The target was a bacterial transcriptional regulator of the XRE family, with the sequence: MVSKKQLLGMRIKEFREKRKFTQDKLAEIVGIDPKHLSRIENGRNYPSFETLEKILDSLEISYEDIFKYSHFLDKKFLIENIEKKLPTLDNEKLKFIYKMINEL

The starting design was a 67-residue minibinder: SDEEEEEELVEKFSKMEEDALKNLMLYQIEVLIEVAQRGDEDKWKEAQKEGAIVLGAYRKLKERKKQ

Co-folded model of the target and the binder:
Amino acid sequence: MVSKKQLLGMRIKEFREKRKFTQDKLAEIVGIDPKHLSRIENGRNYPSFETLEKILDSLEISYEDIFKYSHFLDKKFLIENIEKKLPTLDNEKLKFIYKMINEL
Amino acid sequence: SDEEEEEELVEKFSKMEEDALKNLMLYQIEVLIEVAQRGDEDKWKEAQKEGAIVLGAYRKLKERKKQ
Repeated sequence: MVSKKQLLGMRIKEFREKRKFTQDKLAEIVGIDPKHLSRIENGRNYPSFETLEKILDSLEISYEDIFKYSHFLDKKFLIENIEKKLPTLDNEKLKFIYKMINEL
Repeated sequence: SDEEEEEELVEKFSKMEEDALKNLMLYQIEVLIEVAQRGDEDKWKEAQKEGAIVLGAYRKLKERKKQ
């Protein structure tokens, strides 16, 4: 099963390659370390919204473009995998995460 | 202000296609779990702010669709 970090990274790579940008070139435009961009694309890191916005602007795409993918699994399957991790969290953090899950 | 910027993002995200916003919700949930497991409170607060924006946007989108 592919994580959501990996899916986001794959989408960023796809749009970067469409623009014919190397990782070095995109990282330069965005103002981040090329190693950080590489880790984002490989699903090893996640960007803040600030960094993600700069990436999207540089690629001339929207949040809708990057998150609109038809091959992702439905929410039920993802929630089942996440539930195994939830019992390890403190109560305040668990309540907030549950609030988000409950809206899906 | 930070509050004005957050409301602008809520409004922007609430106008996304529902499936794309649902994918953003799922992504943000995964980020929140990972950050919470790491125990870095500053990163948690940042991730929680971002999560609240996406949550607010999703609620706003759903309210519009009920009408």

All structures and binding effects described here were predicted by computation, and none was measured in an experiment.

The first mutant was E17F+R38V. Binder Glu17, in the loop after helix 1, lay against target Glu64, and binder Arg38, in helix 2, sat near target Lys5, so each faced a charge of its own sign. Predicted affinity fell sharply relative to the starting design, which remained the baseline. The mutant could not be placed reliably on the target, leaving no contacts to interpret and no way to tell which substitution did the damage.

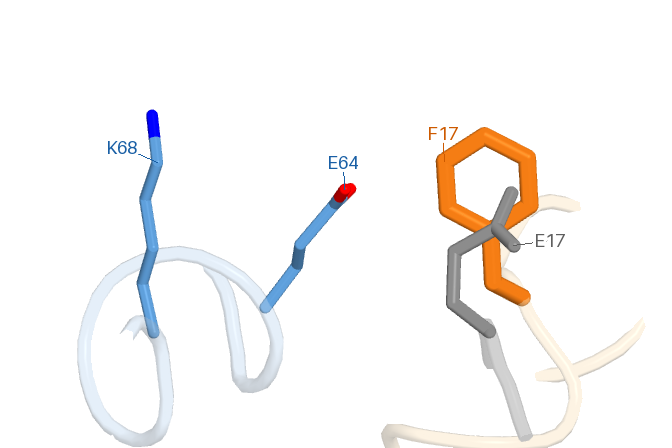
E17F beside target Glu64 and Lys68, with the old side chain in gray, the new one in orange and target residues in blue. Only one of the repeated predictions is pictured each time, with dashes for its possible hydrogen bonds; a bond that most other predictions lack is treated as absent in the text.

E50Q removed a charge from helix 3, where binder Glu50 rested on target Phe49 and hydrogen-bonded to its backbone. Predicted affinity was essentially unchanged, and the substitution was not kept. Gln50 stayed against Phe49 without the hydrogen bond, while binder Tyr27 gained one to the backbone of target Pro47. Such gains and losses may have cancelled.

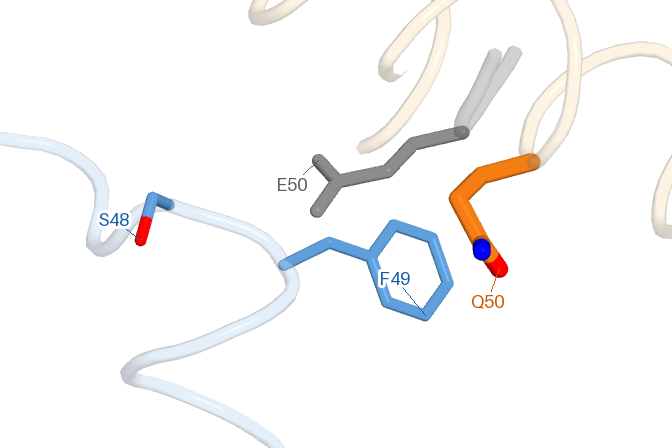
E50Q with target Ser48 and Phe49.

E50Y put an aromatic ring in place of the same glutamate, next to target Phe49. This was predicted to impair binding. Tyr50 still touched Phe49 but made no bond to its backbone, and binder Glu30 lost its hydrogen bond to the backbone of target Lys4. Since glutamine had given up the Phe49 bond at no net cost, the bulk of the ring seemed the likelier problem.

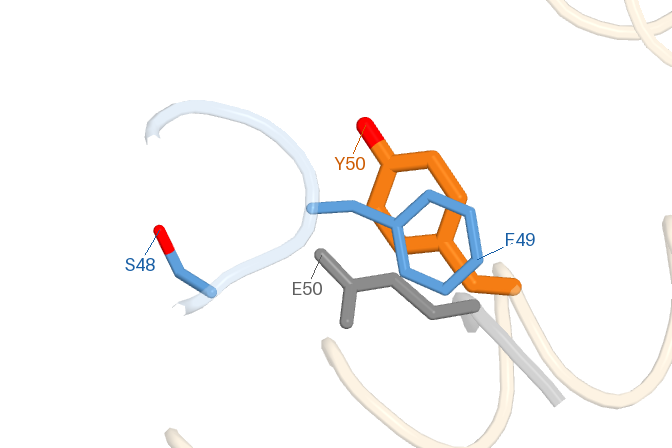
E50Y with target Ser48 and Phe49.

Further along helix 3, L55W enlarged a leucine that lay against target Lys99, Met100 and Glu103. The mutant was expected to be a weaker binder. Trp55 kept those neighbors and hydrogen-bonded to Glu103, but the salt bridge from binder Arg59 to that glutamate disappeared. The indole may have displaced a more valuable charged partner.

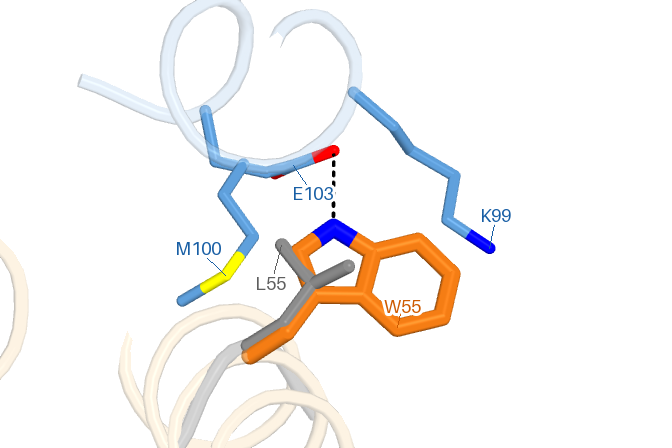
L55W among target Lys99, Met100 and Glu103.

M25R introduced a charge into helix 2, where binder Met25 nestled against target Met100 and Leu104. It was predicted to destabilize the complex severely. Arg25 formed hydrogen bonds to the backbone of target Met100 and Glu103, while binder Lys62 lost both its salt bridge and its hydrogen bond to Glu103. The new bonds probably could not repay that loss and the cost of stripping water from a charge in nonpolar surroundings.

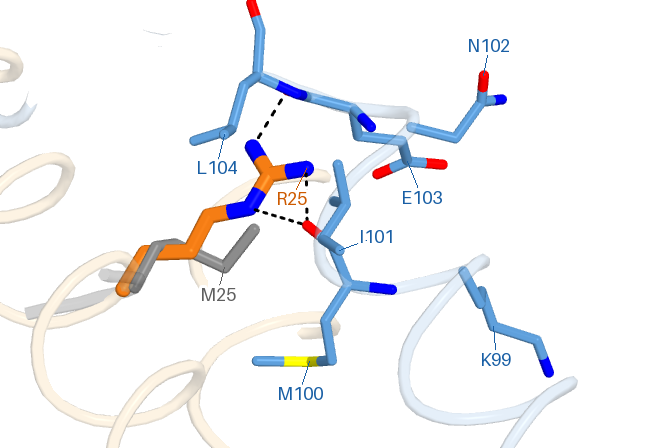
M25R with the target segment from Lys99 to Leu104.

In helix 1, F13Y added a hydroxyl to a binder ring that contacted target Phe49 and Tyr63. Predicted affinity fell. Tyr13 hydrogen-bonded to target Glu53 and stayed on Tyr63 but left Phe49, suggesting that satisfying the hydroxyl came at the expense of good aromatic packing.

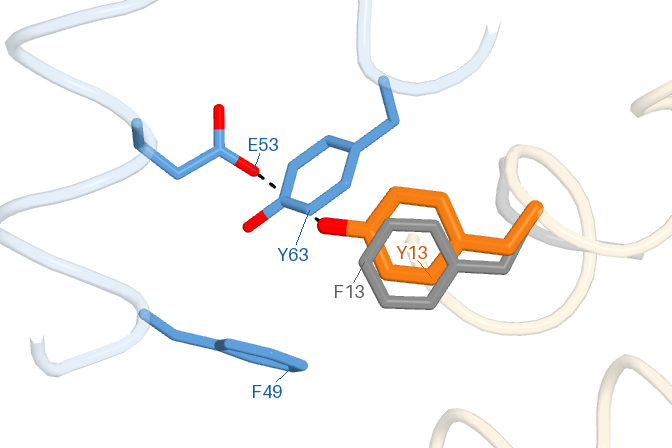
F13Y with target Phe49, Glu53 and Tyr63.

I29M replaced a helix 2 isoleucine seated on target Met100 and Ile101. The substitution was predicted to impair binding. Met29 kept both contacts and also reached target Leu78 and Leu104, while binder Tyr58 lost touch with Leu104. A longer reach was apparently not enough, perhaps because flexible methionine gives up more freedom on burial than branched isoleucine does.

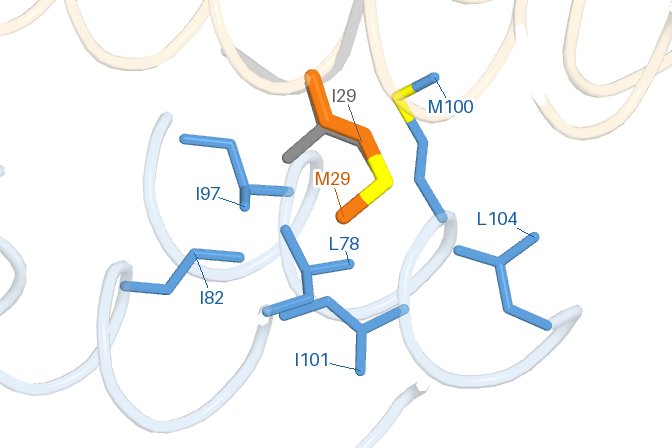
I29M among target Leu78, Ile82, Ile97, Met100, Ile101 and Leu104.

V31E placed an acid where binder Val31, also in helix 2, leaned on target Tyr46. A weaker binder was expected. Glu31 remained against Tyr46 and added a backbone-mediated hydrogen bond with it. Binder Glu30 also bonded to that tyrosine, while binder Gln28 drew away from target Met100. Partly burying a carboxylate close to the binder's own Glu30 and Glu34 probably cost more than the bonds returned.

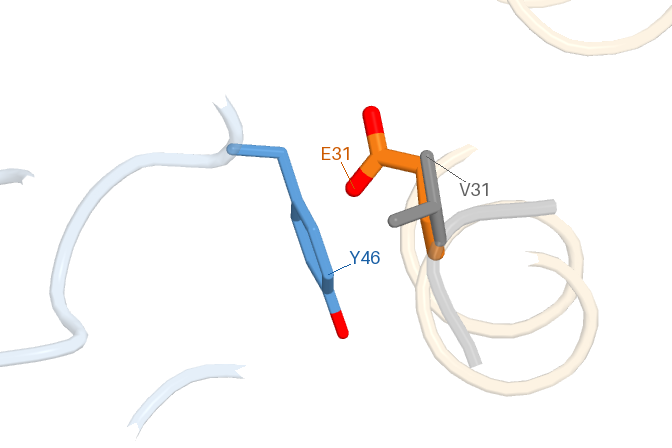
V31E beside target Tyr46.

M25V shortened the binder methionine that spanned target Met100 and Leu104, and predicted affinity dropped. Val25 touched only Leu104. Taken with the arginine result, this suggested that the position needed a side chain both nonpolar and long enough to reach Met100.

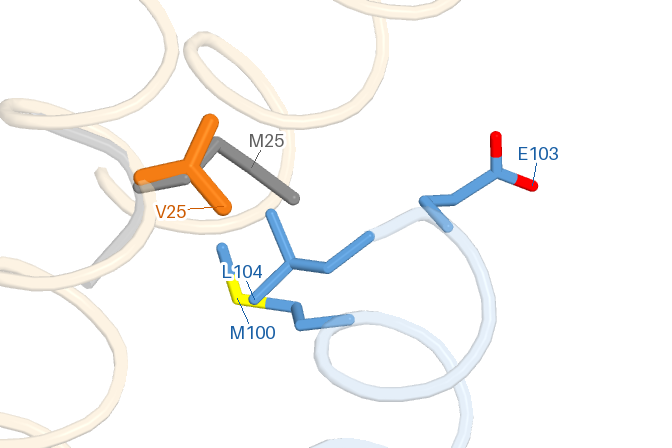
M25V with target Met100, Glu103 and Leu104.

Near the end of helix 2, Q37S trimmed a glutamine that only grazed target Lys85, Thr88 and Leu89. Binding was predicted to be about the same, so the starting design stayed the baseline. Ser37 just brushed Leu89. A side chain so loosely engaged presumably had little to lose.

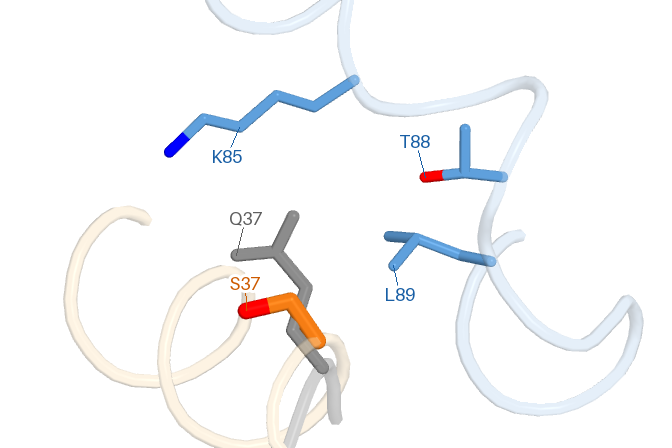
Q37S near target Lys85, Thr88 and Leu89.

At the other end of that helix, A20S added a hydroxyl to an alanine tucked against target Glu64 and Phe67. Predicted affinity rose, and this mutant became the baseline. Ser20 donated a hydrogen bond to Glu64. Serine was probably small enough to fit the space while giving the carboxylate a partner that a methyl group could not provide.

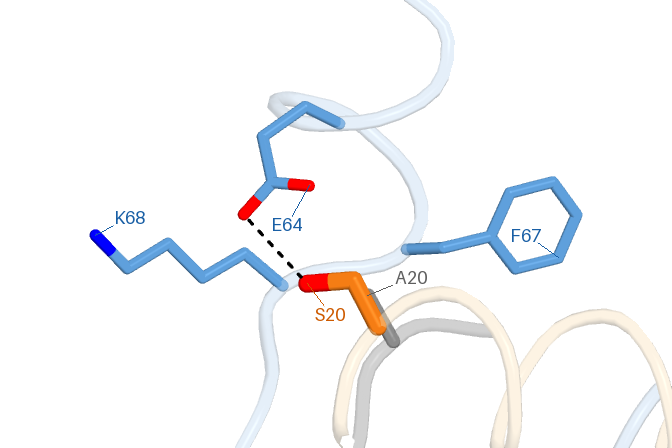
A20S with target Glu64, Phe67 and Lys68.

On that background, Y27Q+Y58I replaced two binder tyrosines. Tyr27 in helix 2 had contacted target Lys4, Lys5, Leu8 and Phe67, and Tyr58 in helix 3 had covered target Glu103 and Leu104. The pair was predicted to destabilize the complex. Gln27 touched only target Tyr46 and Phe67, and Ile58 only Glu103. Lost nonpolar packing was a plausible cause, though it could not be assigned to either site alone.

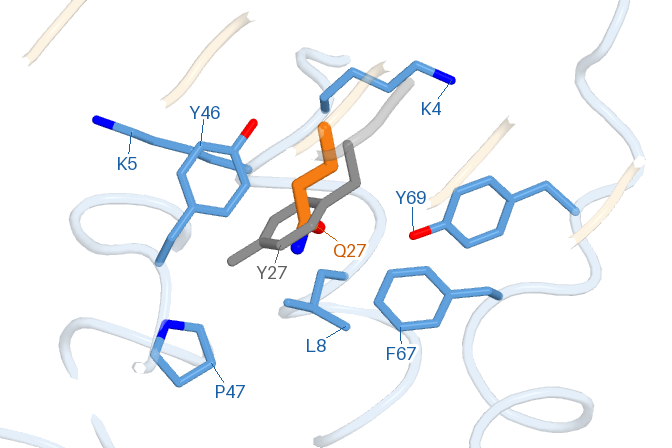
Y27Q among target Lys4, Lys5, Leu8, Tyr46, Pro47, Phe67 and Tyr69.

F13Y then recurred with Ser20 in place, again altering the ring that met target Phe49 and Tyr63. Predicted affinity fell steeply. This time Tyr13 kept both neighbors and hydrogen-bonded to Tyr63, but binder Lys12 lost contact with Tyr63 and binder Leu24 with Phe49. In both backgrounds the hydroxyl found a partner and nearby packing suffered, which argued that this aromatic cluster had little room for it.

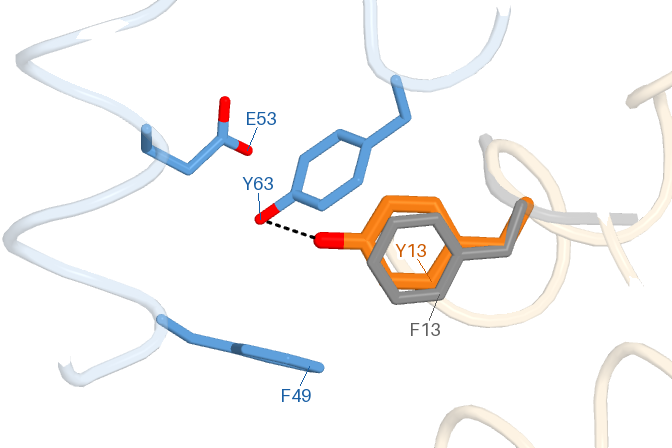
F13Y shown with target Phe49, Glu53 and Tyr63.

E17S+Y27L changed the loop glutamate lying against target Glu64, along with the helix 2 tyrosine that touched target Lys4, Lys5, Leu8 and Phe67. The mutant was expected to be a stronger binder, and both substitutions entered the baseline. Ser17 retained a backbone hydrogen bond to Glu64 and added one from its hydroxyl. Leu27 exchanged Leu8 for target Tyr46, which also gained hydrogen bonds from binder Gln28 and Glu50. Relief of charge repulsion, a better fit around Tyr46, or both could have been responsible, since neither substitution was tried alone.

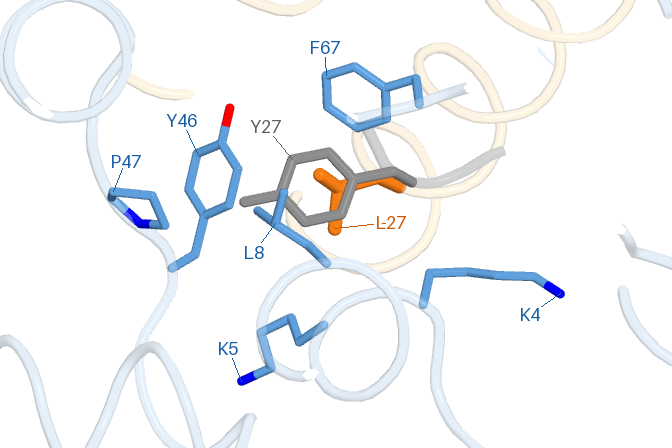
Y27L among target Lys4, Lys5, Leu8, Tyr46, Pro47 and Phe67.

L24P+L55M altered two binder leucines. Leu24, early in helix 2, had touched target Phe49 and Phe67, and Leu55 had rested on target Lys99, Met100 and Glu103. Predicted affinity hardly moved, and the pair was not carried forward. Pro24 kept only Phe67, whereas Met55 held the old contacts and added target Phe96. This result alone could not distinguish two neutral substitutions from two opposing ones.

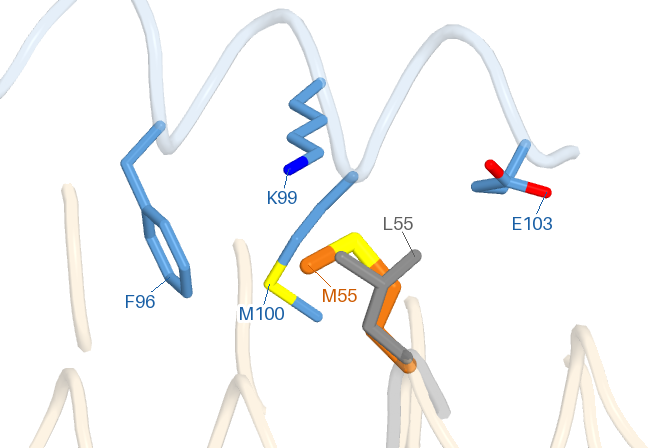
L55M with target Phe96, Lys99, Met100 and Glu103.

L32W enlarged a helix 2 leucine that fitted against target Phe96 and Ile97. It was predicted to impair binding drastically. No dependable arrangement of the complex emerged, so the new contacts were unknown. The indole may simply have been too large for a patch already shared with binder Trp44.

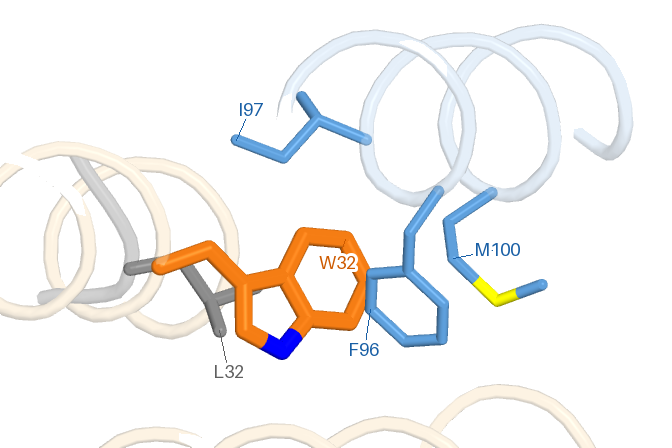
L32W beside target Phe96, Ile97 and Met100.

L24P was next made alone, removing the leucine that bridged target Phe49 and Phe67. It was predicted to stabilize the complex and joined the baseline. Pro24 again touched only Phe67, but binder Met16, Lys22 and Ala36 gained contacts with target Glu64, His71 and Leu86, respectively. Proline is best tolerated near the start of a helix, and its rigid backbone may have settled this region against the target. By comparison, L55M appeared to have cancelled the benefit in the earlier pair.

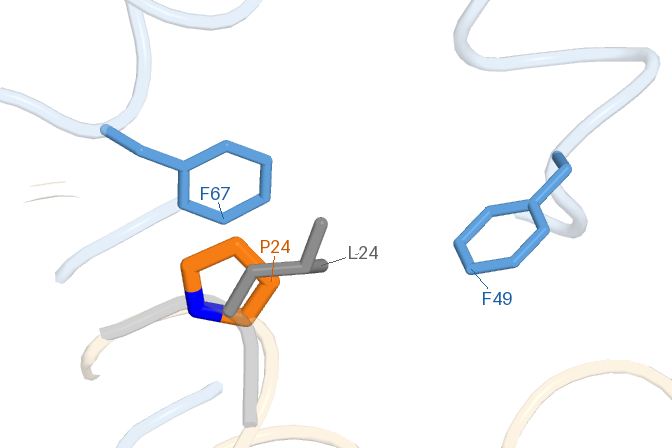
L24P with target Phe49 and Phe67.

E34K reversed the charge of a helix 2 glutamate that formed a salt bridge with target Lys5. Predicted affinity fell, and the baseline stood. Lys34 now faced another positive charge, and binder Glu50 lost its hydrogen bond to target Tyr46. Turning an attraction into a repulsion was the simplest explanation.

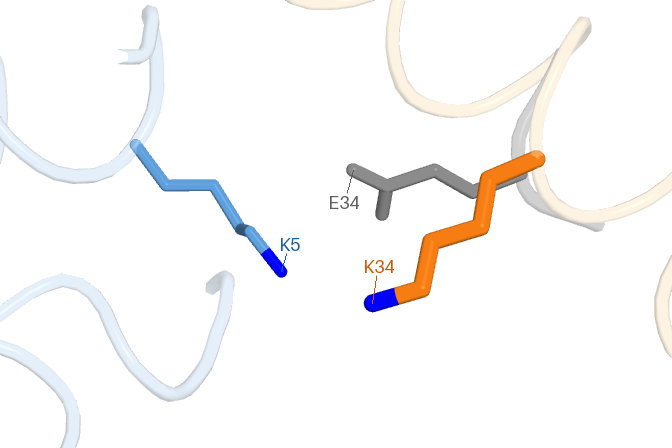
E34K beside target Lys5.

The best design overall carried E17S+A20S+L24P+Y27L. Its interface was modelled with confidence, and it was expected to be a much stronger binder than the starting design.

Its sequence was: SDEEEEEELVEKFSKMSEDSLKNPMLLQIEVLIEVAQRGDEDKWKEAQKEGAIVLGAYRKLKERKKQ

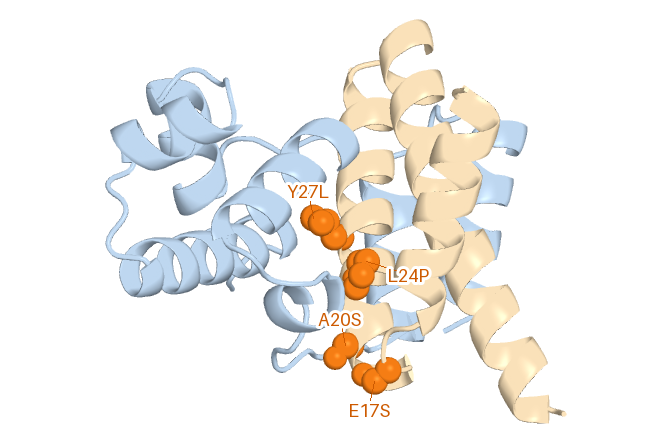
The whole final complex, with the target in pale blue, the binder in pale orange and the side chains that differ from the start as orange spheres.

Taken together, the predictions favored a binder built on closely fitted nonpolar side chains. Binder Met25, Ile29, Leu32, Trp44 and Leu55 covered the target's C-terminal stretch from Phe96 to Leu104, with a long hydrophobic residue preferred at 25, a branched one at 29 and leucine at 32 and 55. Binder Phe13 suited target Phe49 and Tyr63, and binder Val31 suited target Tyr46. Beside target Phe67, proline was favored at binder position 24, as was leucine at 27 when accompanied by Ser17.

Among polar contacts, the predictions favored small hydroxyl side chains facing target Glu64, most clearly binder Ser20, and an acid at binder position 34 opposite target Lys5. The salt bridges from binder Arg59 and Lys62 to target Glu103 also looked worth preserving. The predictions argued against a charge at binder position 25 or 31, a large ring at 32, 50 or 55, and a hydroxyl on the ring at 13. Several mutants gained hydrogen bonds yet lost predicted affinity, so a new bond seemed worth having mainly where it buried no charge and crowded no neighbor.